Reading a nanobody interface on a dynein light chain, edit by edit

An aspartate in a surface loop is the most distinctive residue of this site on the dynein light chain from Emiliania huxleyi. In the starting model, the nanobody surrounded it with a serine, a threonine, a tyrosine and an arginine. All the structures and binding effects described here came from computational prediction, and none was measured at the bench.

Target sequence: MDDDEGVAFEGETIKPLVERIVQKEIAPDYLWNAKSSDLQSVVIENILKELAAENENAAREGKRPFKFVVLCELQQNVGAGLANACTCHWDSSTDGHCVFKYETEHVQALVTVYGVQN

Starting nanobody: EVQLQASGGGLVQPGGSLRLSCAASGIISSSYSMSWYRQAPGKQREVVATIITADLTSYQDSVEGRFTISRDMAKNTVYLQMNSLKPEDTAVYFCNALNRDNLGRRYWGQGTQVTVSS

The two are predicted to dock like this:
């Protein structure tokens, strides 16, 4: 029963790790360029590593793990508009997401983590 | 405490090349991003190139393809290889180190003059 009960997505735990990684990896002096996907990959990979550690901790406590999706949108900071929207058909008692918006003089980053429990 | 010493500036003809060096007196770990800035007379200081890792670099559009930033961790030195120099590249060039683990810890070198003229 308790092991099979979902543990709600812990945005208060996930968001700080996203913030730390994004702020560390996206240097303020970094200029947007054609190879910026390499930076996005580093951000995503580092976030996924930390999320995997969270799943390992959950398993040690007998809790069901989450499946995670990490999106990283990186845009040159030139005043162009961006509209982004998402809605989810999922279990609202356990599944959730968090969003971190980060801006430098040169780039804007929007990083989203979705967590869906098995 | 980090101190930076930039060198390698000089007078060069259009189409020529120069290599700037920025030697650090303290340990510059992999957590530091390194940048070159320049300031032309009557203009504001602007970022020219940034290196986070050997594979994560960025360049101002006006120097892309002509300038290459690189870093030798063993020598604690950052370089800016400047090829196909143009009169508009004339400026005082400064190197900069930012500790990504401690945002706000930024160190500047003394400038080195680059002059491109006939």
């Amino acid at each position: 029963m308790d092991d099979d009960e979902g543990v709600a997505f812990e945005g208060e735990t996930i968001k700080p790790l996203v913030e730390r990684i994004v702020q560390k990896e996206i240097a303020p002096d970094y200029l947007w360029n054609a190879k910026s996907s390499d930076l996005q990959s580093v951000v995503i990979e580092n976030i996924l590593k930390e999320l995997a550690a969270e799943n390992e901790n959950a398993a040690r406590e007998g809790k069901r793990p989450f499946k995670f999706v990490v999106l990283c949108e990186l845009q040159q900071n030139v005043g162009a508009g961006l509209a982004n929207a998402c809605t989810c058909h999922w279990d609202s008692s356990t599944d959730g997401h968090c969003v971190f918006k980060y801006e430098t003089e040169h780039v804007q980053a929007l990083v989203t983590v979705y967590g869906v429990q098995n | 405490e980090v101190q930076l010493q930039a060198s390698g500036g000089g007078l060069v003809q259009p189409g020529g090349s120069l290599r700037l060096s920025c030697a650090a007196s303290g340990i510059i770990s992999s957590s530091y991003s390194m940048s070159w800035y320049r300031q032309a007379p009557g203009k504001q200081r602007e970022v020219v190139a940034t290196i986070i890792t050997a594979d994560l670099t960025s360049y101002q559009d006006s120097v892309e393809g002509r300038f290459t930033i690189s870093r030798d961790m063993a020598k604690n030195t950052v370089y800016l290889q400047m090829n196909s120099l143009k009169p508009e590249d004339t400026a005082v060039y400064f190197c900069n180190a930012l500790n990504r683990d401690n945002l706000g810890r930024r160190y500047w070198g003394q400038g080195t003059q680059v002059t491109v003229s006939s």

Numbering runs sequentially along each chain, without any antibody scheme. Target residues are marked as such, and all others belong to the nanobody. The aspartate was target D29, and its partners were S35, Y37, T50 and R106. A script chose the edits, and each variant was compared with the best design up to that point, called the working design.

The first variant was D101L, in CDR3, where the aspartate formed a salt bridge with target K24. Scoring it suggested much poorer binding. The leucine still lay against the lysine but could not pair with its charge, and nonpolar contact was apparently a poor substitute.

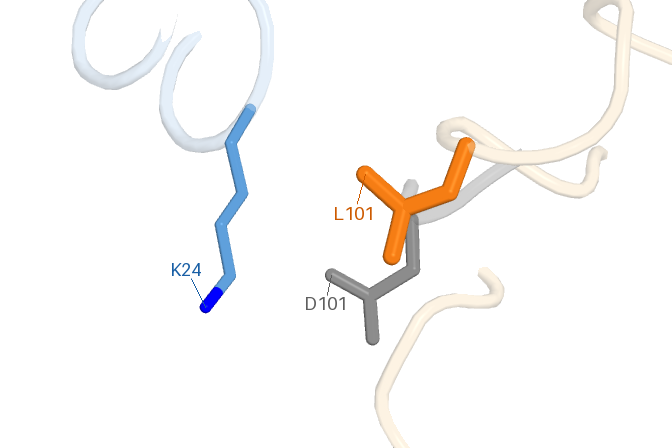
D101L beside target K24, with the old side chain gray, the new one orange and target residues blue. Each close-up shows one of several predicted models, with close polar atoms joined by dashes; some don't hold up in repeat predictions, and the text doesn't count them.

S58D changed a CDR2 serine that sat against target Y30 and L31 and hydrogen bonded to the L31 backbone. The modeled complex suggested far looser binding than for the working design. No reliable pose emerged, so the new contacts were unknown. A carboxylate may have been hard to accommodate so close to the target backbone and target D29.

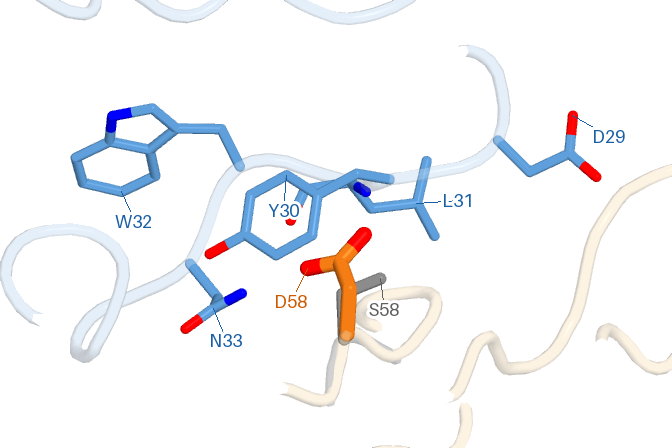
S58D laid onto the earlier design's pose, with target D29, Y30, L31, W32 and N33.

S58I replaced the same serine, with its backbone hydrogen bond, by a branched hydrophobic residue. Swapped into the working design, it was predicted to impair binding severely. Again the nanobody could not be placed with confidence. Since both a charged and a nonpolar replacement fared badly, the likely requirement was serine's small size, its hydroxyl, or both.

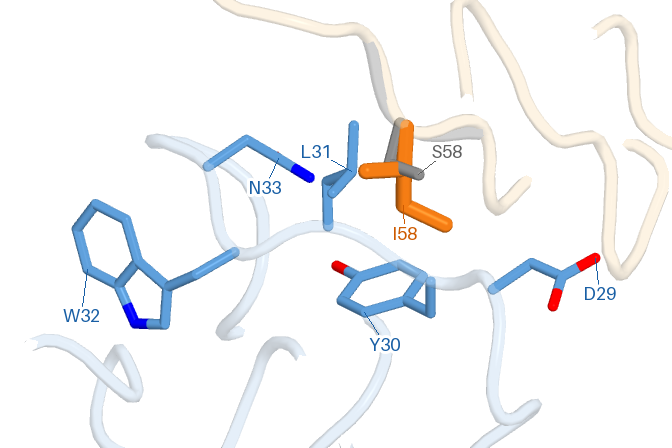
S58I overlaid on the earlier design's pose, with target D29, Y30, L31, W32 and N33.

T57L altered the neighboring CDR2 threonine, which only grazed target Y30 and N33. Scoring suggested essentially unchanged binding, and the edit was not kept. Leucine made the same marginal contacts, so its extra hydrophobic surface probably had little to rest on.

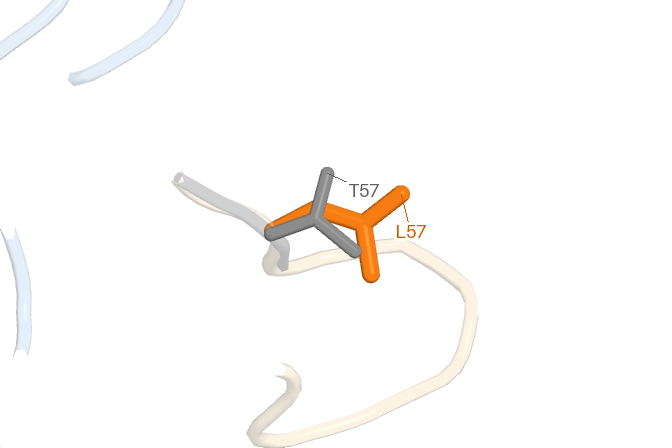
T57L, with no target residue near enough to be drawn.

L56Q put a polar amide in place of a CDR2 leucine that leaned on target D38 and L39, both in a helix. The model suggested that this loosened binding a great deal. Glutamine kept the contact with target L39 but lost the one with D38. The likely cost was trading a leucine-to-leucine contact for a polar group that found no hydrogen bond partner on the target.

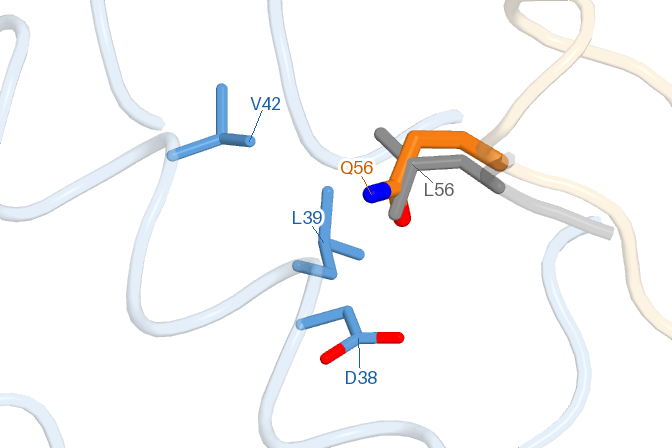
L56Q with target D38, L39 and V42.

S33A removed the hydroxyl from a CDR1 serine at the edge of contact with target A27. In the working design, the change made no real difference to predicted binding and was dropped. Alanine brushed the same residue, which suggested that the hydroxyl had contributed little.

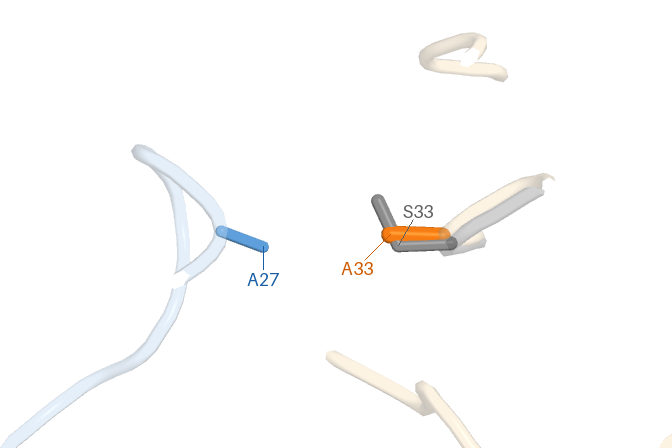
S33A next to target A27.

T57P returned to the threonine that skimmed target Y30 and N33. Its predicted binding was about the same as the working design's, so threonine stayed. Proline was just as peripheral, and even its restricted backbone seemed to be tolerated here.

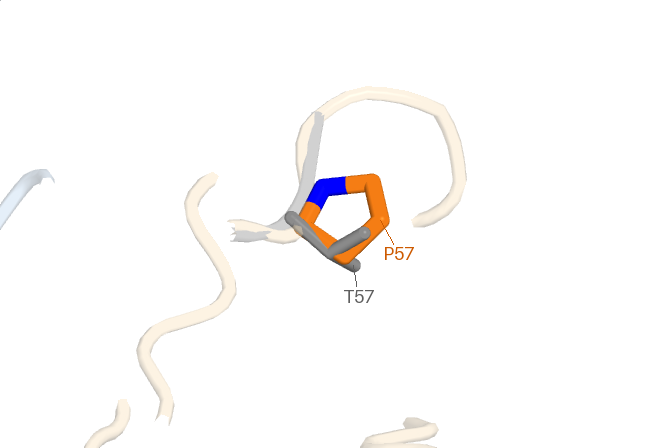
T57P, with no target residue within drawing range.

R106Q neutralized the CDR3 arginine that made a salt bridge with target D29. Modeling pointed to much looser binding, and the complex had no dependable pose. Glutamine can hydrogen bond but is shorter and uncharged. An aspartate enclosed by an interface gives up much of its water, and it probably needed the positive charge in return.

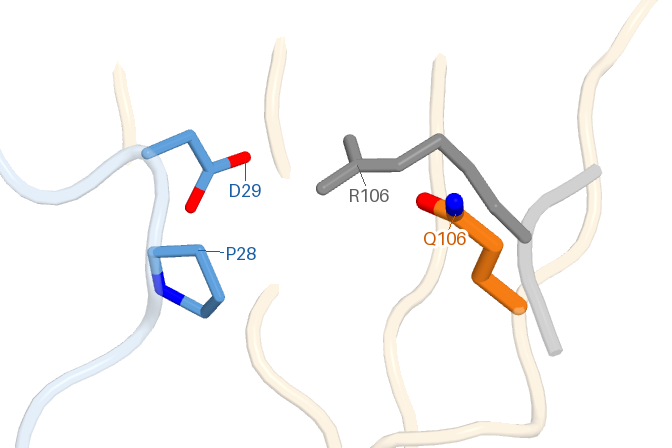
R106Q with target P28 and D29.

I52Y/Y59H combined two CDR2 edits. I52 rested on target A27, while Y59 made only slight contact with target L31. Swapped in together, they were predicted to impair binding heavily, leaving the docking uncertain. A tyrosine ring may have been too large for position 52, but the effects of the two edits could not be separated.

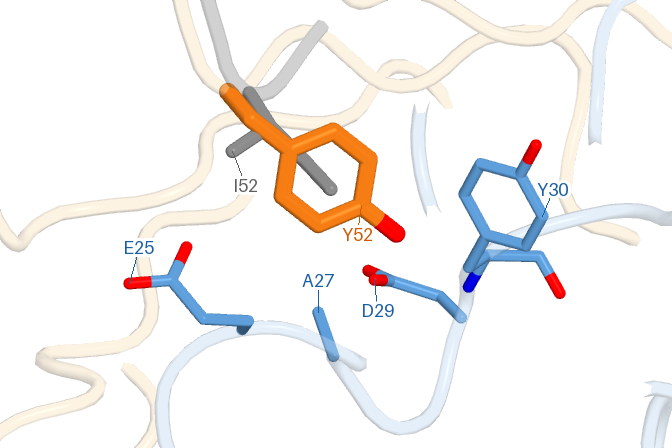
I52Y with target E25, A27, D29 and Y30.

I52L/Y59V changed the same pair, the isoleucine on target A27 and the tyrosine at the fringe of target L31. Scoring suggested better binding, and this became the working design with both edits. L52 now packed against target Y30, as did T50, while V59 remained marginal. Leucine branches farther from the backbone than isoleucine and may have fitted the aromatic ring better, although neither edit was tested alone.

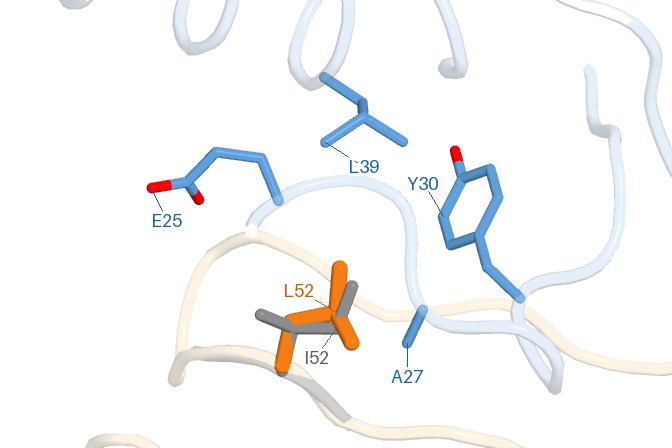
I52L with target E25, A27, Y30 and L39.

D55G removed a CDR2 aspartate that lay just within reach of target D38. The modeled complex suggested tighter binding, and the edit was carried forward. Glycine had no lasting contact of its own, but the interface shifted. L52 picked up target A27, T53 hydrogen bonded to target E25, and R100 bonded to the backbone of target Q23. R100 also lost its salt bridge with target E25, and V47 lost a contact with target H106. Relief of repulsion between two aspartates could explain the gain, as could glycine letting the loop settle differently.

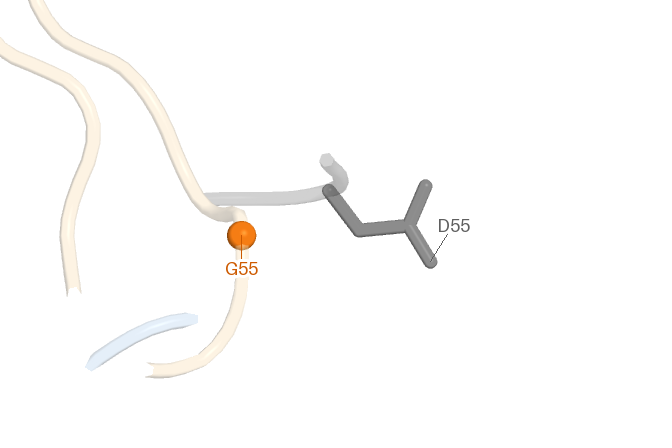
D55G with the old binder laid onto the new pose, and no target residue close enough to draw.

T53W/S58W put two tryptophans into CDR2, replacing the threonine bonded to target E25 and the serine bonded to the backbone of target L31. In the working design, the pair was predicted to weaken binding drastically. No trustworthy arrangement was found. Crowding at position 58 would fit the earlier results, so this said little about position 53 itself.

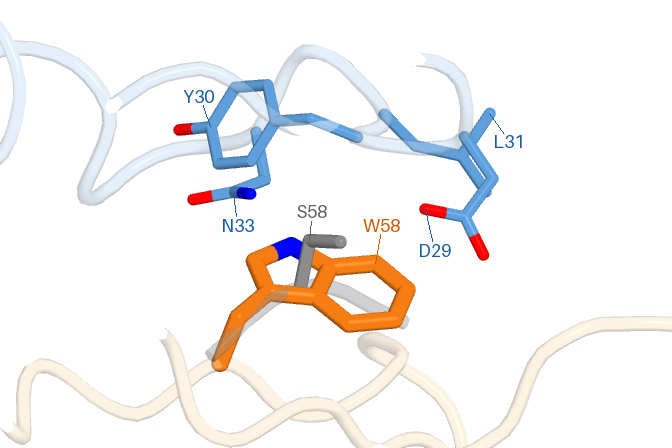
S58W with target D29, Y30, L31 and N33.

S58R/L98V changed the serine against target Y30 and L31, along with a CDR3 leucine that covered target P28. Scoring indicated far poorer binding, with no well-defined pose. Arginine may have been too long for the serine's place, and valine may have been too short to reach the proline. Either or both could have been responsible.

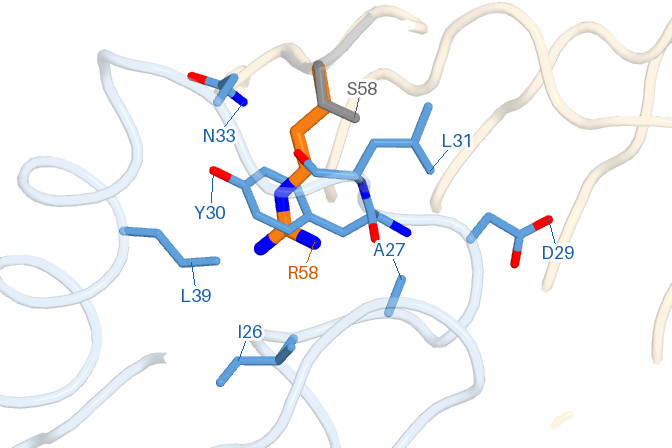
S58R placed on the earlier design's pose, with target I26, A27, D29, Y30, L31, N33 and L39.

R100E reversed the charge of a CDR3 arginine that lay along target K24 and A27 and hydrogen bonded to the backbone of target Q23. The model suggested looser binding, a clear though not drastic loss. Glutamate hardly reached target K24, and the neighboring D101 lost its salt bridge to that lysine. An acid near a lysine might look attractive, but arginine's reach and hydrogen bond donors probably helped hold this loop in position.

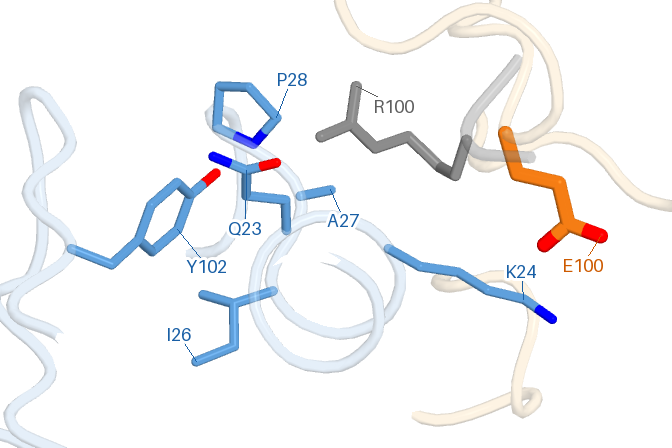
R100E with target Q23, K24, I26, A27, P28 and Y102.

V59S made a small polar residue of the valine at the margin of target L31. Swapped into the working design, it left predicted binding about where it was, and valine was retained. Serine was equally marginal, and T53 gained a contact with target K24 to no evident benefit. Position 59 did not seem to need a hydrophobic side chain.

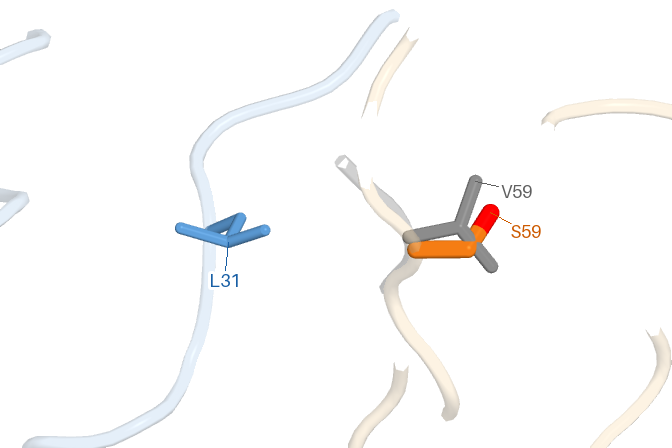
V59S beside target L31.

L52V shortened the leucine that by now touched target A27, Y30 and L39. Scoring suggested little change in binding, so leucine stayed. Valine kept only target Y30. Meanwhile T53 gained packing and a hydrogen bond to the backbone of target K24, and R100 moved from target A27 to P28. These adjustments may have offset the lost contacts.

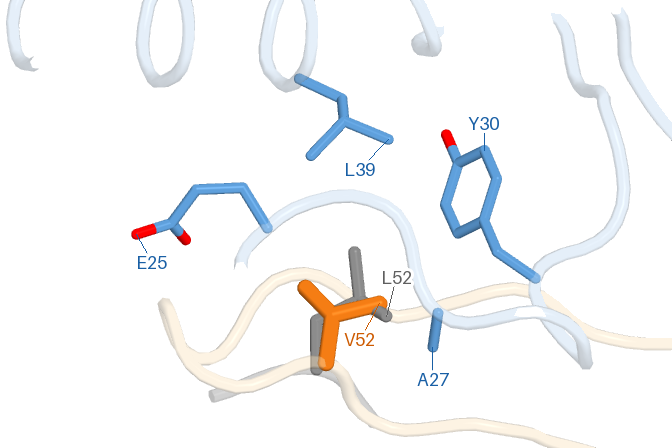
L52V with target E25, A27, Y30 and L39.

S29F placed an aromatic ring at a CDR1 serine that had no consistent contact with the target. The modeled complex suggested tighter binding, and the edit joined the working design. The phenylalanine made no consistent contact either. However, the backbone of S30 gained a hydrogen bond to target K24 and L56 reached target V42, while T53 lost its bond to target E25. The ring may have reshaped CDR1, but its own contacts did not explain the gain.

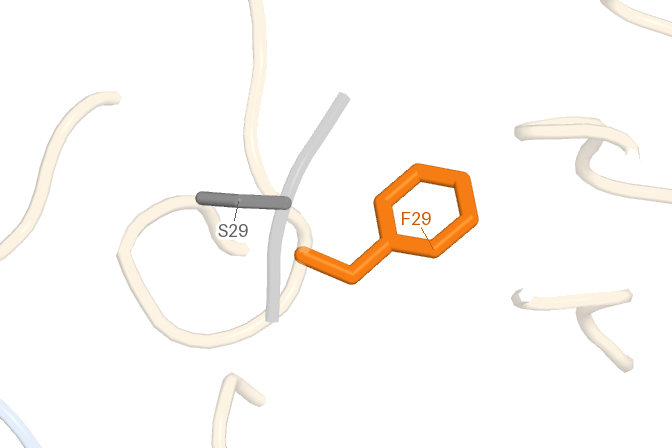
S29F, with no target residue close enough to be shown.

S58D was then tried on this updated design, where the serine still met target Y30 and L31 and bonded to the L31 backbone. The change was again predicted to impair binding sharply, and the pose could not be resolved. The edits accumulated elsewhere had apparently made this spot no more accommodating.

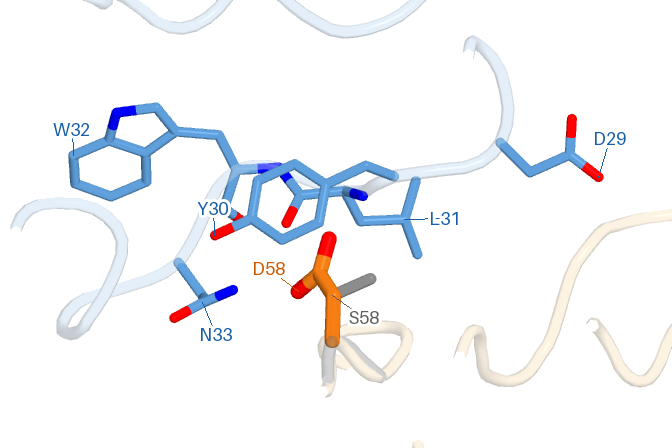
S58D superimposed on the earlier design's pose, with target D29, Y30, L31, W32 and N33.

L52P/S58T changed the leucine on target A27, Y30 and L39 together with the serine on target Y30 and L31. Scoring suggested much poorer binding, and no convincing complex formed in the model. Threonine keeps a hydroxyl, but its added methyl may have crowded the site. Proline could equally have distorted CDR2, so threonine alone remained untested.

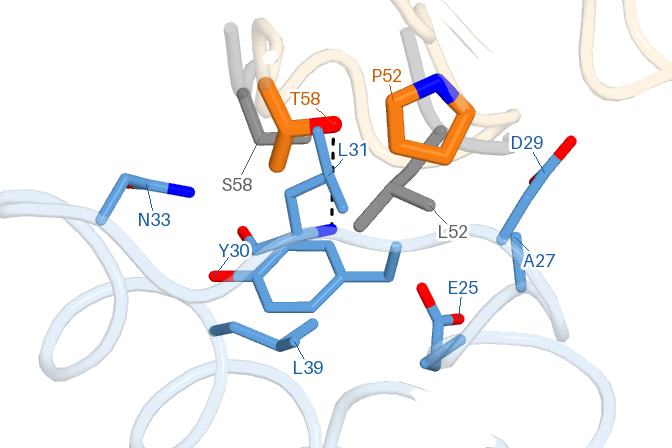
S58T and L52P with target E25, A27, D29, Y30, L31, N33 and L39.

The best design overall carried S29F/I52L/D55G/Y59V. It was predicted to bind far better than the starting nanobody, with a confidently modeled interface.

Final nanobody: EVQLQASGGGLVQPGGSLRLSCAASGIIFSSYSMSWYRQAPGKQREVVATILTAGLTSVQDSVEGRFTISRDMAKNTVYLQMNSLKPEDTAVYFCNALNRDNLGRRYWGQGTQVTVSS

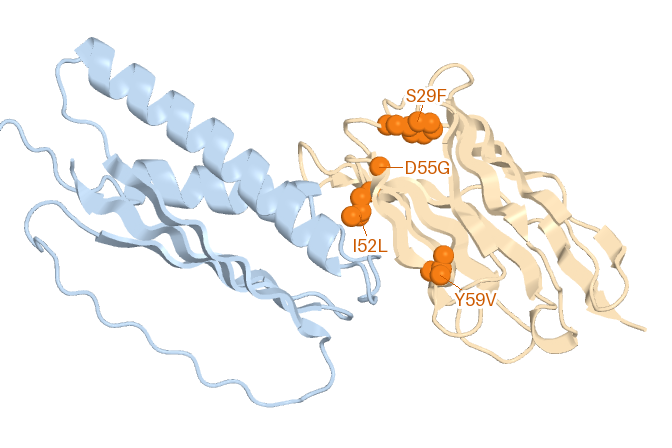
The whole final complex, with the target pale blue, the nanobody pale orange and the side chains that differ from the start as orange spheres.

For this target, the predictions favored keeping the polar core intact. Target D29 was best served by the positive charge of R106, alongside hydrogen bonds from S35, Y37 and T50, which were never varied. Target K24 favored an acid at position 101. Arginine was preferred to glutamate at 100, and in the final model it reached the backbone of target Q23 and also bonded to target Y102. Position 58 favored serine against the backbone of target L31, since every variant that replaced it fared far worse.

Around that core, the predictions favored aliphatic side chains: leucine at 56 against target L39 and V42, and leucine or valine at 52 against target Y30. L98 on target P28 and V47 on target L31 added packing, though neither was tested alone. Glycine at 55 and phenylalanine at 29 appeared to help indirectly, while positions 33, 57 and 59 showed some latitude. The predictions argued against anything larger than serine at 58, removing the charge at 101 or 106, a polar amide at 56, and an acid at 55 or 100.